# Antibody substitutions at a charged helix and loop of a ribbon-helix-helix protein

This site asks an antibody to meet acidic and basic side chains on neighbouring helices, along with small nonpolar patches and a short, partly polar loop. Covering such a surface strips water from polar groups, a cost that new interactions must repay. The target is a bacterial ribbon-helix-helix domain-containing protein, and the binder is an antibody Fv.

Target sequence: MNDGARLDARNVKRSLSIAGHSTSISIEEPFWRALKALAAEENISLATLVARIDGERKEIGLSSALRLHVLRALQEKTAR

Starting design: VH: QVQLQESGPGLVKPSQTLSLTCSFSGFSSKYNYTTNGWIRQPSGKGLEWLAYIFSKRLTEYNPSLKSRLTISKDTSKNQVSLKITSVTAADTAVYFCARAERAKGSYWGQGTLVTVSS VL: DIQMTQSTSSLSASVGDRVTITCRASQRTDDFVAWYQQKPGKAVKLLIYYTSNLLSGVPSRFSGSGSGTDYTLTISSLQQEDFATYFCQQKFDNPFTFGQGTKLEIK

All structures and binding effects described here are computed, and none has been measured. Residues are numbered sequentially along each chain, and antibody residues are labelled heavy or light. Each step alters the incumbent, the best design so far, and is compared with it.

## Heavy R102W

Heavy R102, in CDR-H3, lies against target E42 and forms a salt bridge with it. Tryptophan here is predicted to be highly deleterious, so the starting design remains the incumbent. The variant cannot be placed reliably on the target. A bulky, uncharged ring is probably a poor substitute for a flexible cation beside this acidic patch.

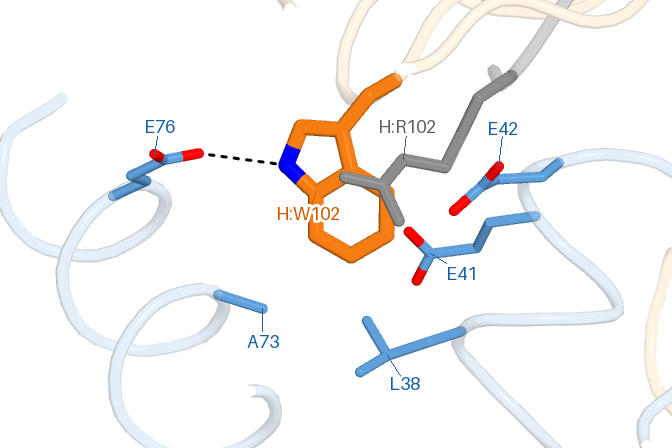
Heavy R102W near target E41, E42 and E76, with the old side chain gray, the new one orange and target residues blue. These views use one predicted model apiece and draw its polar contacts as dashes; some don't hold up in repeat predictions, and the text doesn't count them.

## Heavy R102K/S106Y

This step replaces the same arginine, the partner of target E42, along with heavy S106, which only grazes target N43. The pair is predicted to be beneficial and is carried forward. Heavy Y106 rests against target N43, while heavy K102 lightly touches target L38, E41, E42 and A73. The ring may cover the loop better while lysine preserves the charge, but their contributions cannot be separated.

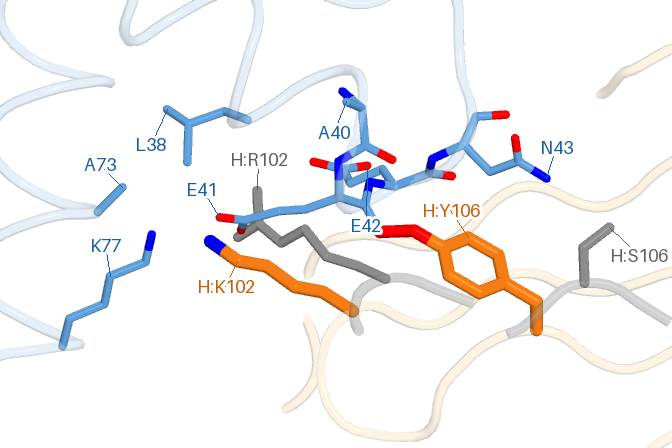
Heavy R102K/S106Y with target residues including E41, E42 and N43.

## Heavy A100S

Heavy A100, also in CDR-H3, makes glancing contact with target E42 and N43. Serine gives a predicted gain and joins the incumbent. Its own contacts remain faint, while heavy Y52 gains packing against target T48 and heavy L58 loses it against target A51. A small hydroxyl may suit these polar surroundings, although the contacts do not clearly explain the gain.

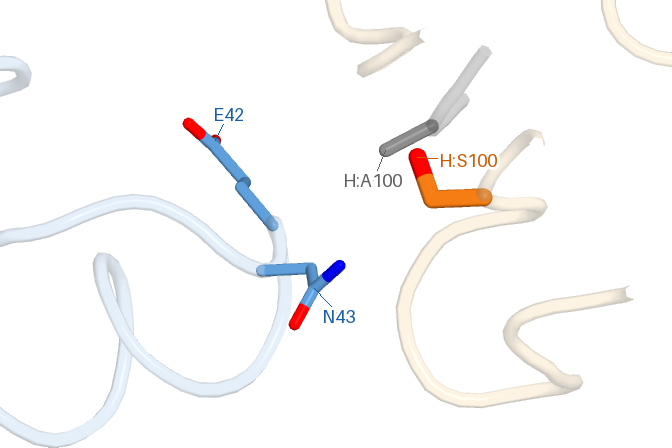
Heavy A100S beside target E42 and N43.

## Heavy Y33F/E60Q

Heavy Y33, in CDR-H1, lies against target R52 and hydrogen-bonds to it, while heavy E60, in CDR-H2, hydrogen-bonds to target S45 and T48. The double variant is expected to be a much weaker binder and is dropped. No dependable model of its complex emerges. Loss of the hydroxyl, the charge or both could be responsible.

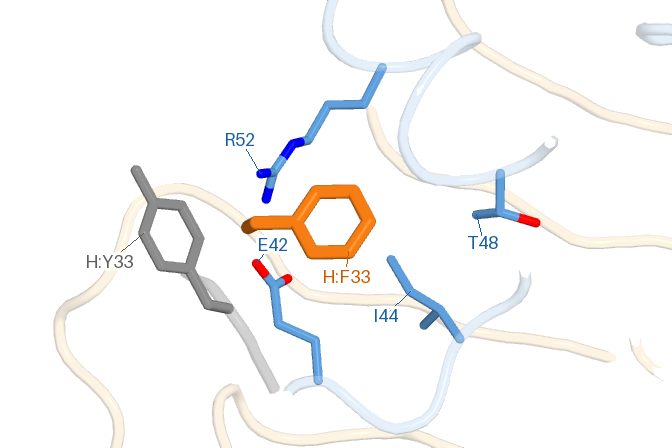
The heavy Y33F substitution near target E42, I44, T48 and R52.

## Light F92E

Light F92, in CDR-L3, just brushes target S45. Glutamate is predicted to be advantageous, making this variant the incumbent. Light E92 forms a salt bridge with target K36, so an underused ring appears to give way to a complementary charge.

Elsewhere, light D30 pairs with target R33, heavy Y33 hydrogen-bonds to target E56, and heavy L58 regains target A51. Light Y50 loses contact with target A40. Light K91 loses its hydrogen bond to target N43, though this bond appears in some models of the same design.

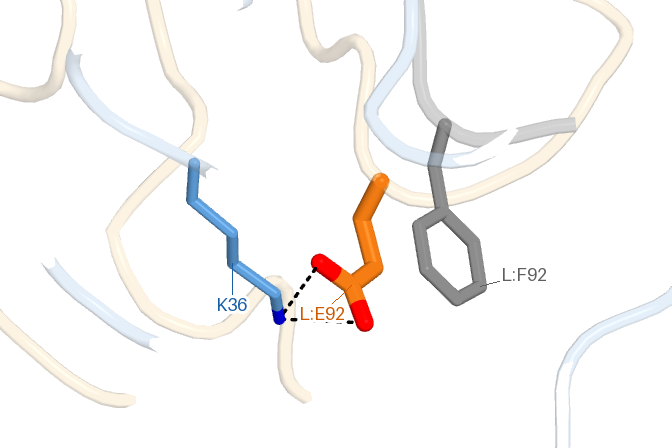
Light F92E beside target K36.

## Heavy Y106Q

The ring of heavy Y106 covers target N43. Replacing it with glutamine brings a large predicted loss, and tyrosine stays. Glutamine finds no lasting contact, and heavy Y52 loses its hold on target I44 and S45, although light Y50 regains target A40. The ring may help seat the whole target loop against the heavy chain.

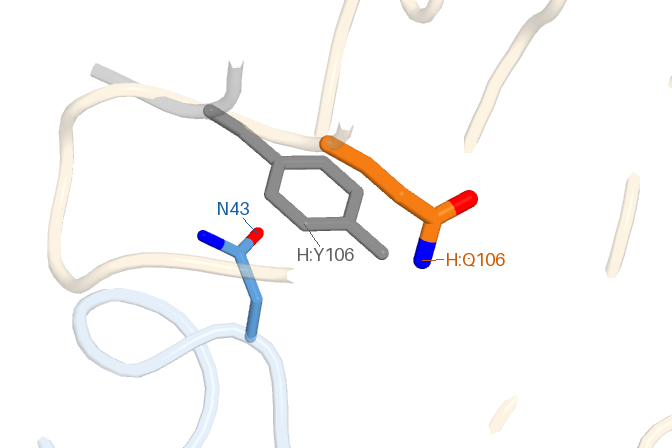
Heavy Y106Q beside target N43.

## Heavy Y31N

Heavy Y31, in CDR-H1, touches target E42 and hydrogen-bonds to it. Asparagine is predicted to be neutral, and the incumbent is unchanged. The shorter side chain has no persistent target contact, while light Y50 picks up target A40. The tyrosine's interactions seem dispensable, perhaps because other heavy residues also engage target E42.

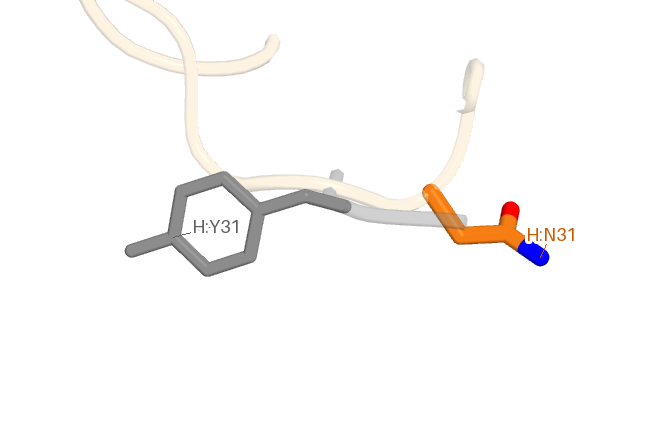
Heavy Y31N, with the old binder laid onto the new pose and no target residue close enough to draw.

## Heavy E60T

The carboxylate of heavy E60 accepts hydrogen bonds from target S45 and T48. The threonine variant is far inferior by the score and is set aside. Its binding geometry is unresolved, but threonine probably lacks the reach and charge to serve both target residues.

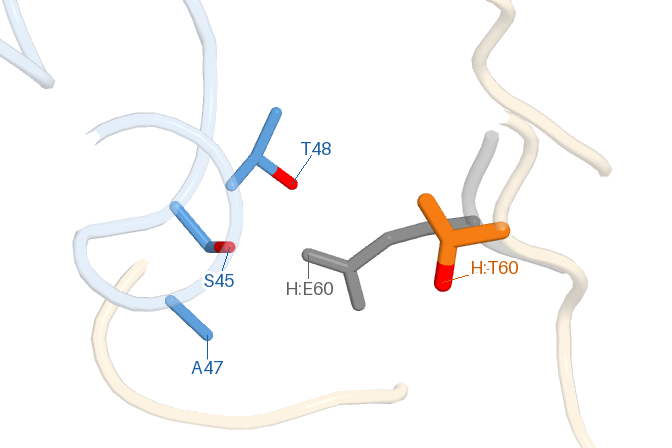
Heavy E60T laid onto the earlier design's pose, near target S45, A47 and T48.

## Heavy Y33F

In the incumbent, heavy Y33 rests on target R52 and hydrogen-bonds to target E56. Phenylalanine alone is predicted to be severely damaging and is not kept. The ring still meets target R52, but the bond to target E56 disappears. Heavy T35 and Y52 also lose their bonds to the target backbone, and heavy Y52 leaves target I44, while light K91 bonds to target N43. Since only a hydroxyl is removed, that group likely helps align the surrounding interface.

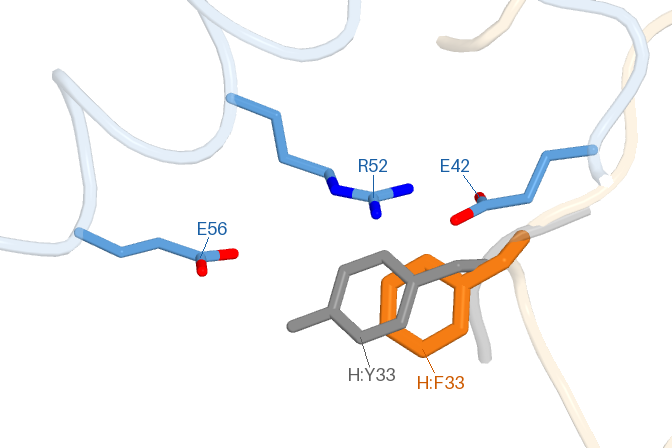
Heavy Y33F with target E42, R52 and E56.

## Heavy L58D

Heavy L58, in CDR-H2, sits against target T48, A51 and R52. With aspartate, the design is expected to be a far weaker binder, so leucine remains. The modelling yields no trustworthy complex. Despite the nearby arginine, this helix face probably offers mainly methyl and methylene groups, among which a carboxylate is costly to bury.

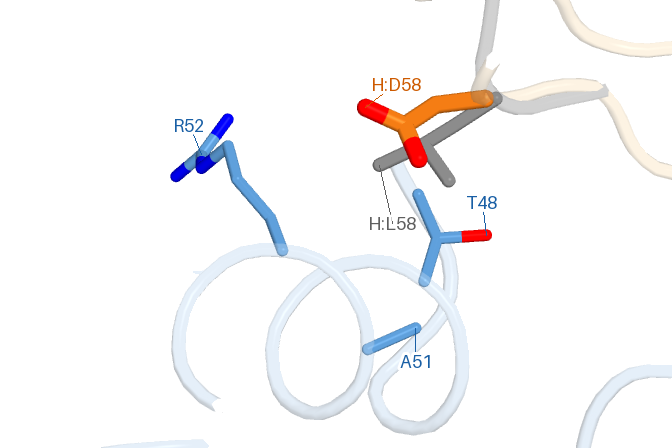
Heavy L58D near target T48, A51 and R52.

## Heavy T35I

Heavy T35, in CDR-H1, hydrogen-bonds to the backbone of target E42 and touches target I44. A large predicted loss follows the change to isoleucine, and the incumbent stands. The variant has no well-defined placement. Isoleucine removes the hydroxyl and adds bulk, which could leave the target backbone both crowded and without a partner.

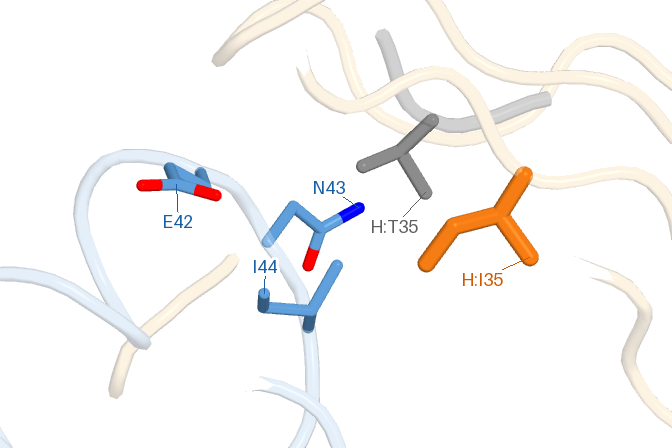
Heavy T35I beside target E42, N43 and I44.

## Heavy Y33F/light K91S

Heavy Y33 engages target R52 and E56, while light K91, in CDR-L3, bonds to the backbone of target N43. Substituting both is predicted to be strongly deleterious, and neither change is retained. Heavy F33 lies against target R52 and E56. Light S91 touches target N43 and I44 and makes a backbone-to-backbone hydrogen bond with target S45.

Nearby bonds rearrange: heavy T35 loses the backbone of target E42, heavy Y52 switches from target S45 to N43, and light Y36 also bonds to target N43. Heavy Y33F is already unfavorable alone, so the serine fails to rescue it, but its own effect is unknown.

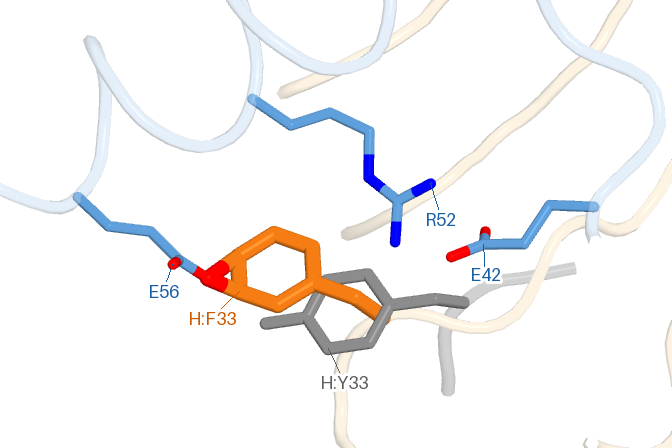
The heavy Y33F substitution beside target E42, R52 and E56.

## Heavy Y106D

This step puts aspartate in place of heavy Y106, which lies over target N43. The result is far inferior by the score and is discarded. Aspartate makes no stable contact, and the antibody shifts. Heavy T35 and Y52 lose target I44, while light F32, Y49 and Y50 gain contacts. As with glutamine, losing the ring seems to loosen the heavy chain's hold on the loop.

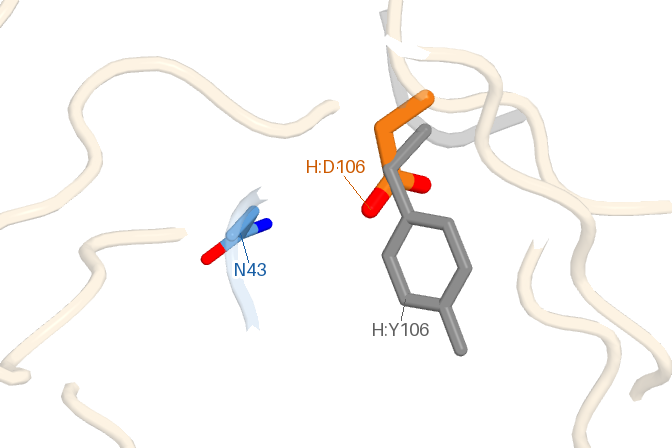
Heavy Y106D near target N43, with the old binder laid onto the new pose.

## Heavy Y52I

Heavy Y52, in CDR-H2, contacts target I44 and T48 and hydrogen-bonds to target T48 and S45, including the latter's backbone. Isoleucine is predicted to be highly damaging, leaving the incumbent in place. No reliable bound arrangement is found. The likely cause is that isoleucine supplies neither the flat ring nor the hydroxyl.

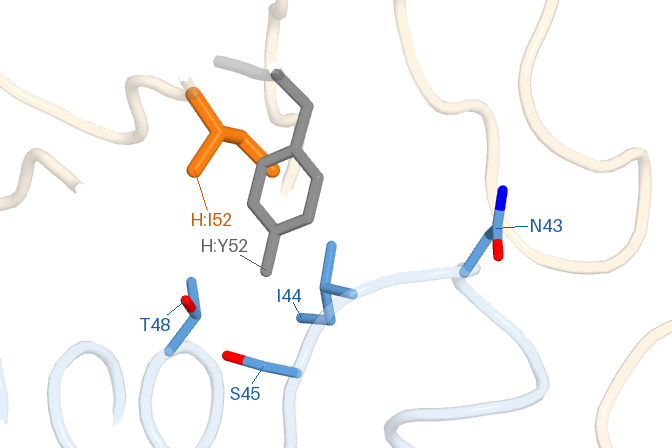
Heavy Y52I with target N43, I44, S45 and T48.

## Heavy E60L/light Y49K

Heavy E60 bonds to target S45 and T48. Light Y49, a framework residue, rests against target A40 and E41 and hydrogen-bonds to the latter. Together the substitutions give a large predicted loss and are dropped. The complex is too uncertain to interpret. Leucine's inability to make the glutamate's bonds is a plausible cause, but the lysine's share is unknown.

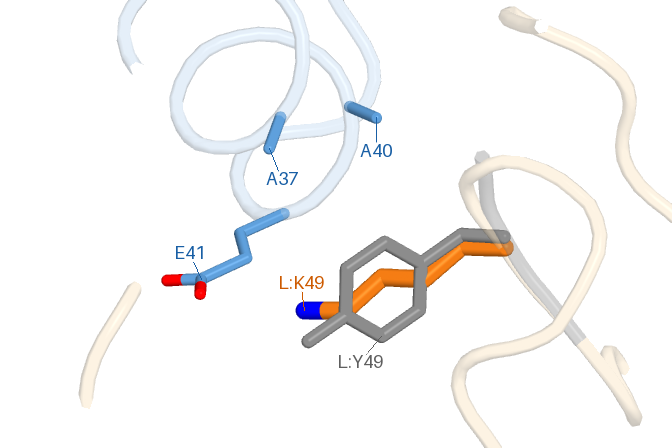
Light Y49K laid onto the earlier design's pose, near target A37, A40 and E41.

## Light Y50I

Light Y50, in CDR-L2, lies along target K36 and A37. The isoleucine variant is expected to be a much weaker binder, so tyrosine is kept. Isoleucine touches target A37 and A40 instead. Light D31 loses its salt bridge with target R33, and light F32 and Y49 lose target A39 and A40 respectively, although light K91 bonds to target N43. The broad ring may keep its neighbours aligned along this helix.

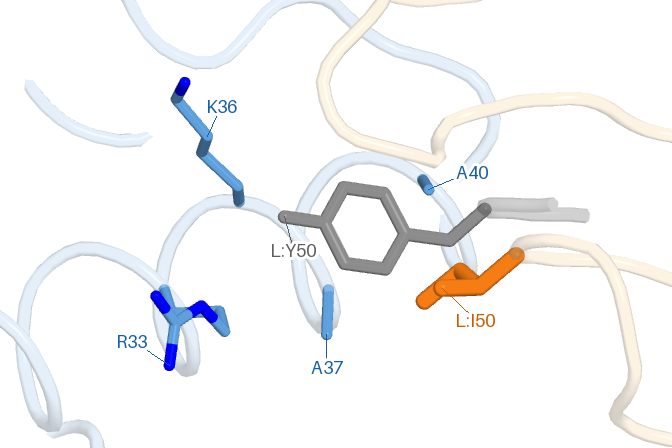
Light Y50I near target R33, K36, A37 and A40.

## Heavy T35Q/S100R

Heavy T35 meets target I44 and the backbone of target E42, while heavy S100 now touches and hydrogen-bonds to target N43. This pair of substitutions is predicted to be strongly deleterious and is not adopted. The variant cannot be positioned with confidence. Both replacements are larger and may crowd the loop, though neither is tested alone.

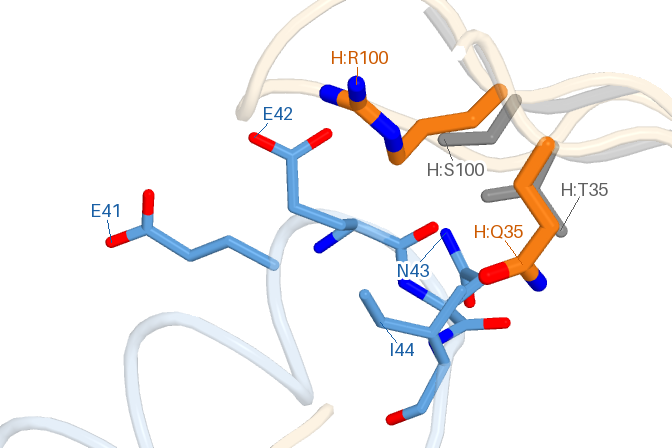
Heavy T35Q/S100R laid onto the earlier design's pose, near target E41, E42, N43 and I44.

## Heavy A100S/R102K/S106Y with light F92E

The best design overall combines these four substitutions. It is far superior to the start by the score, and its interface is predicted with moderate confidence.

Final design: VH: QVQLQESGPGLVKPSQTLSLTCSFSGFSSKYNYTTNGWIRQPSGKGLEWLAYIFSKRLTEYNPSLKSRLTISKDTSKNQVSLKITSVTAADTAVYFCARSEKAKGYYWGQGTLVTVSS VL: DIQMTQSTSSLSASVGDRVTITCRASQRTDDFVAWYQQKPGKAVKLLIYYTSNLLSGVPSRFSGSGSGTDYTLTISSLQQEDFATYFCQQKEDNPFTFGQGTKLEIK

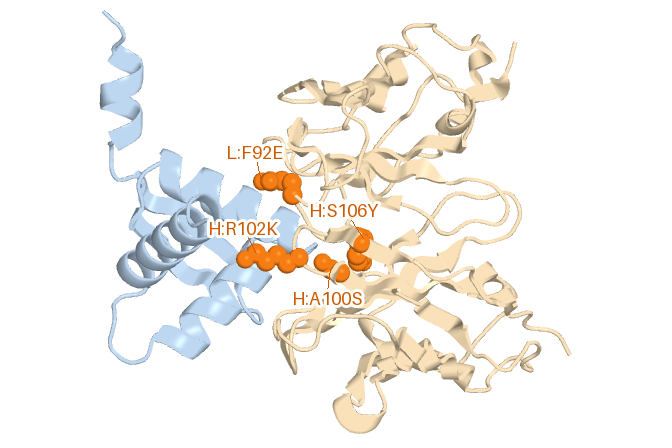
The final complex, with the target pale blue, the binder pale orange and side chains that differ from the start as orange spheres.

The predictions favor a heavy chain that grips the target's N43–S45 loop and its flanks through both packing and hydrogen bonds. This means tyrosines at heavy 33, 52 and 106, small hydroxyl-bearing residues at heavy 35 and 100, and glutamate at heavy 60. Heavy F54 and L58 supply nonpolar contact around target T48 and R52. Heavy 102 suits a flexible cation, with lysine reaching target E76 in the final model, while heavy 31 tolerates asparagine.

On the light chain, the favored design places acidic residues at 30, 31 and 92 opposite target R33 and K36, and aromatic rings at 32, 49 and 50 along the same helix. The predictions argue against added bulk at heavy 35 or 102, a carboxylate at heavy 58, a shorter neutral residue at heavy 60, removing the hydroxyl at heavy 33, and giving up the ring at heavy 52, heavy 106 or light 50.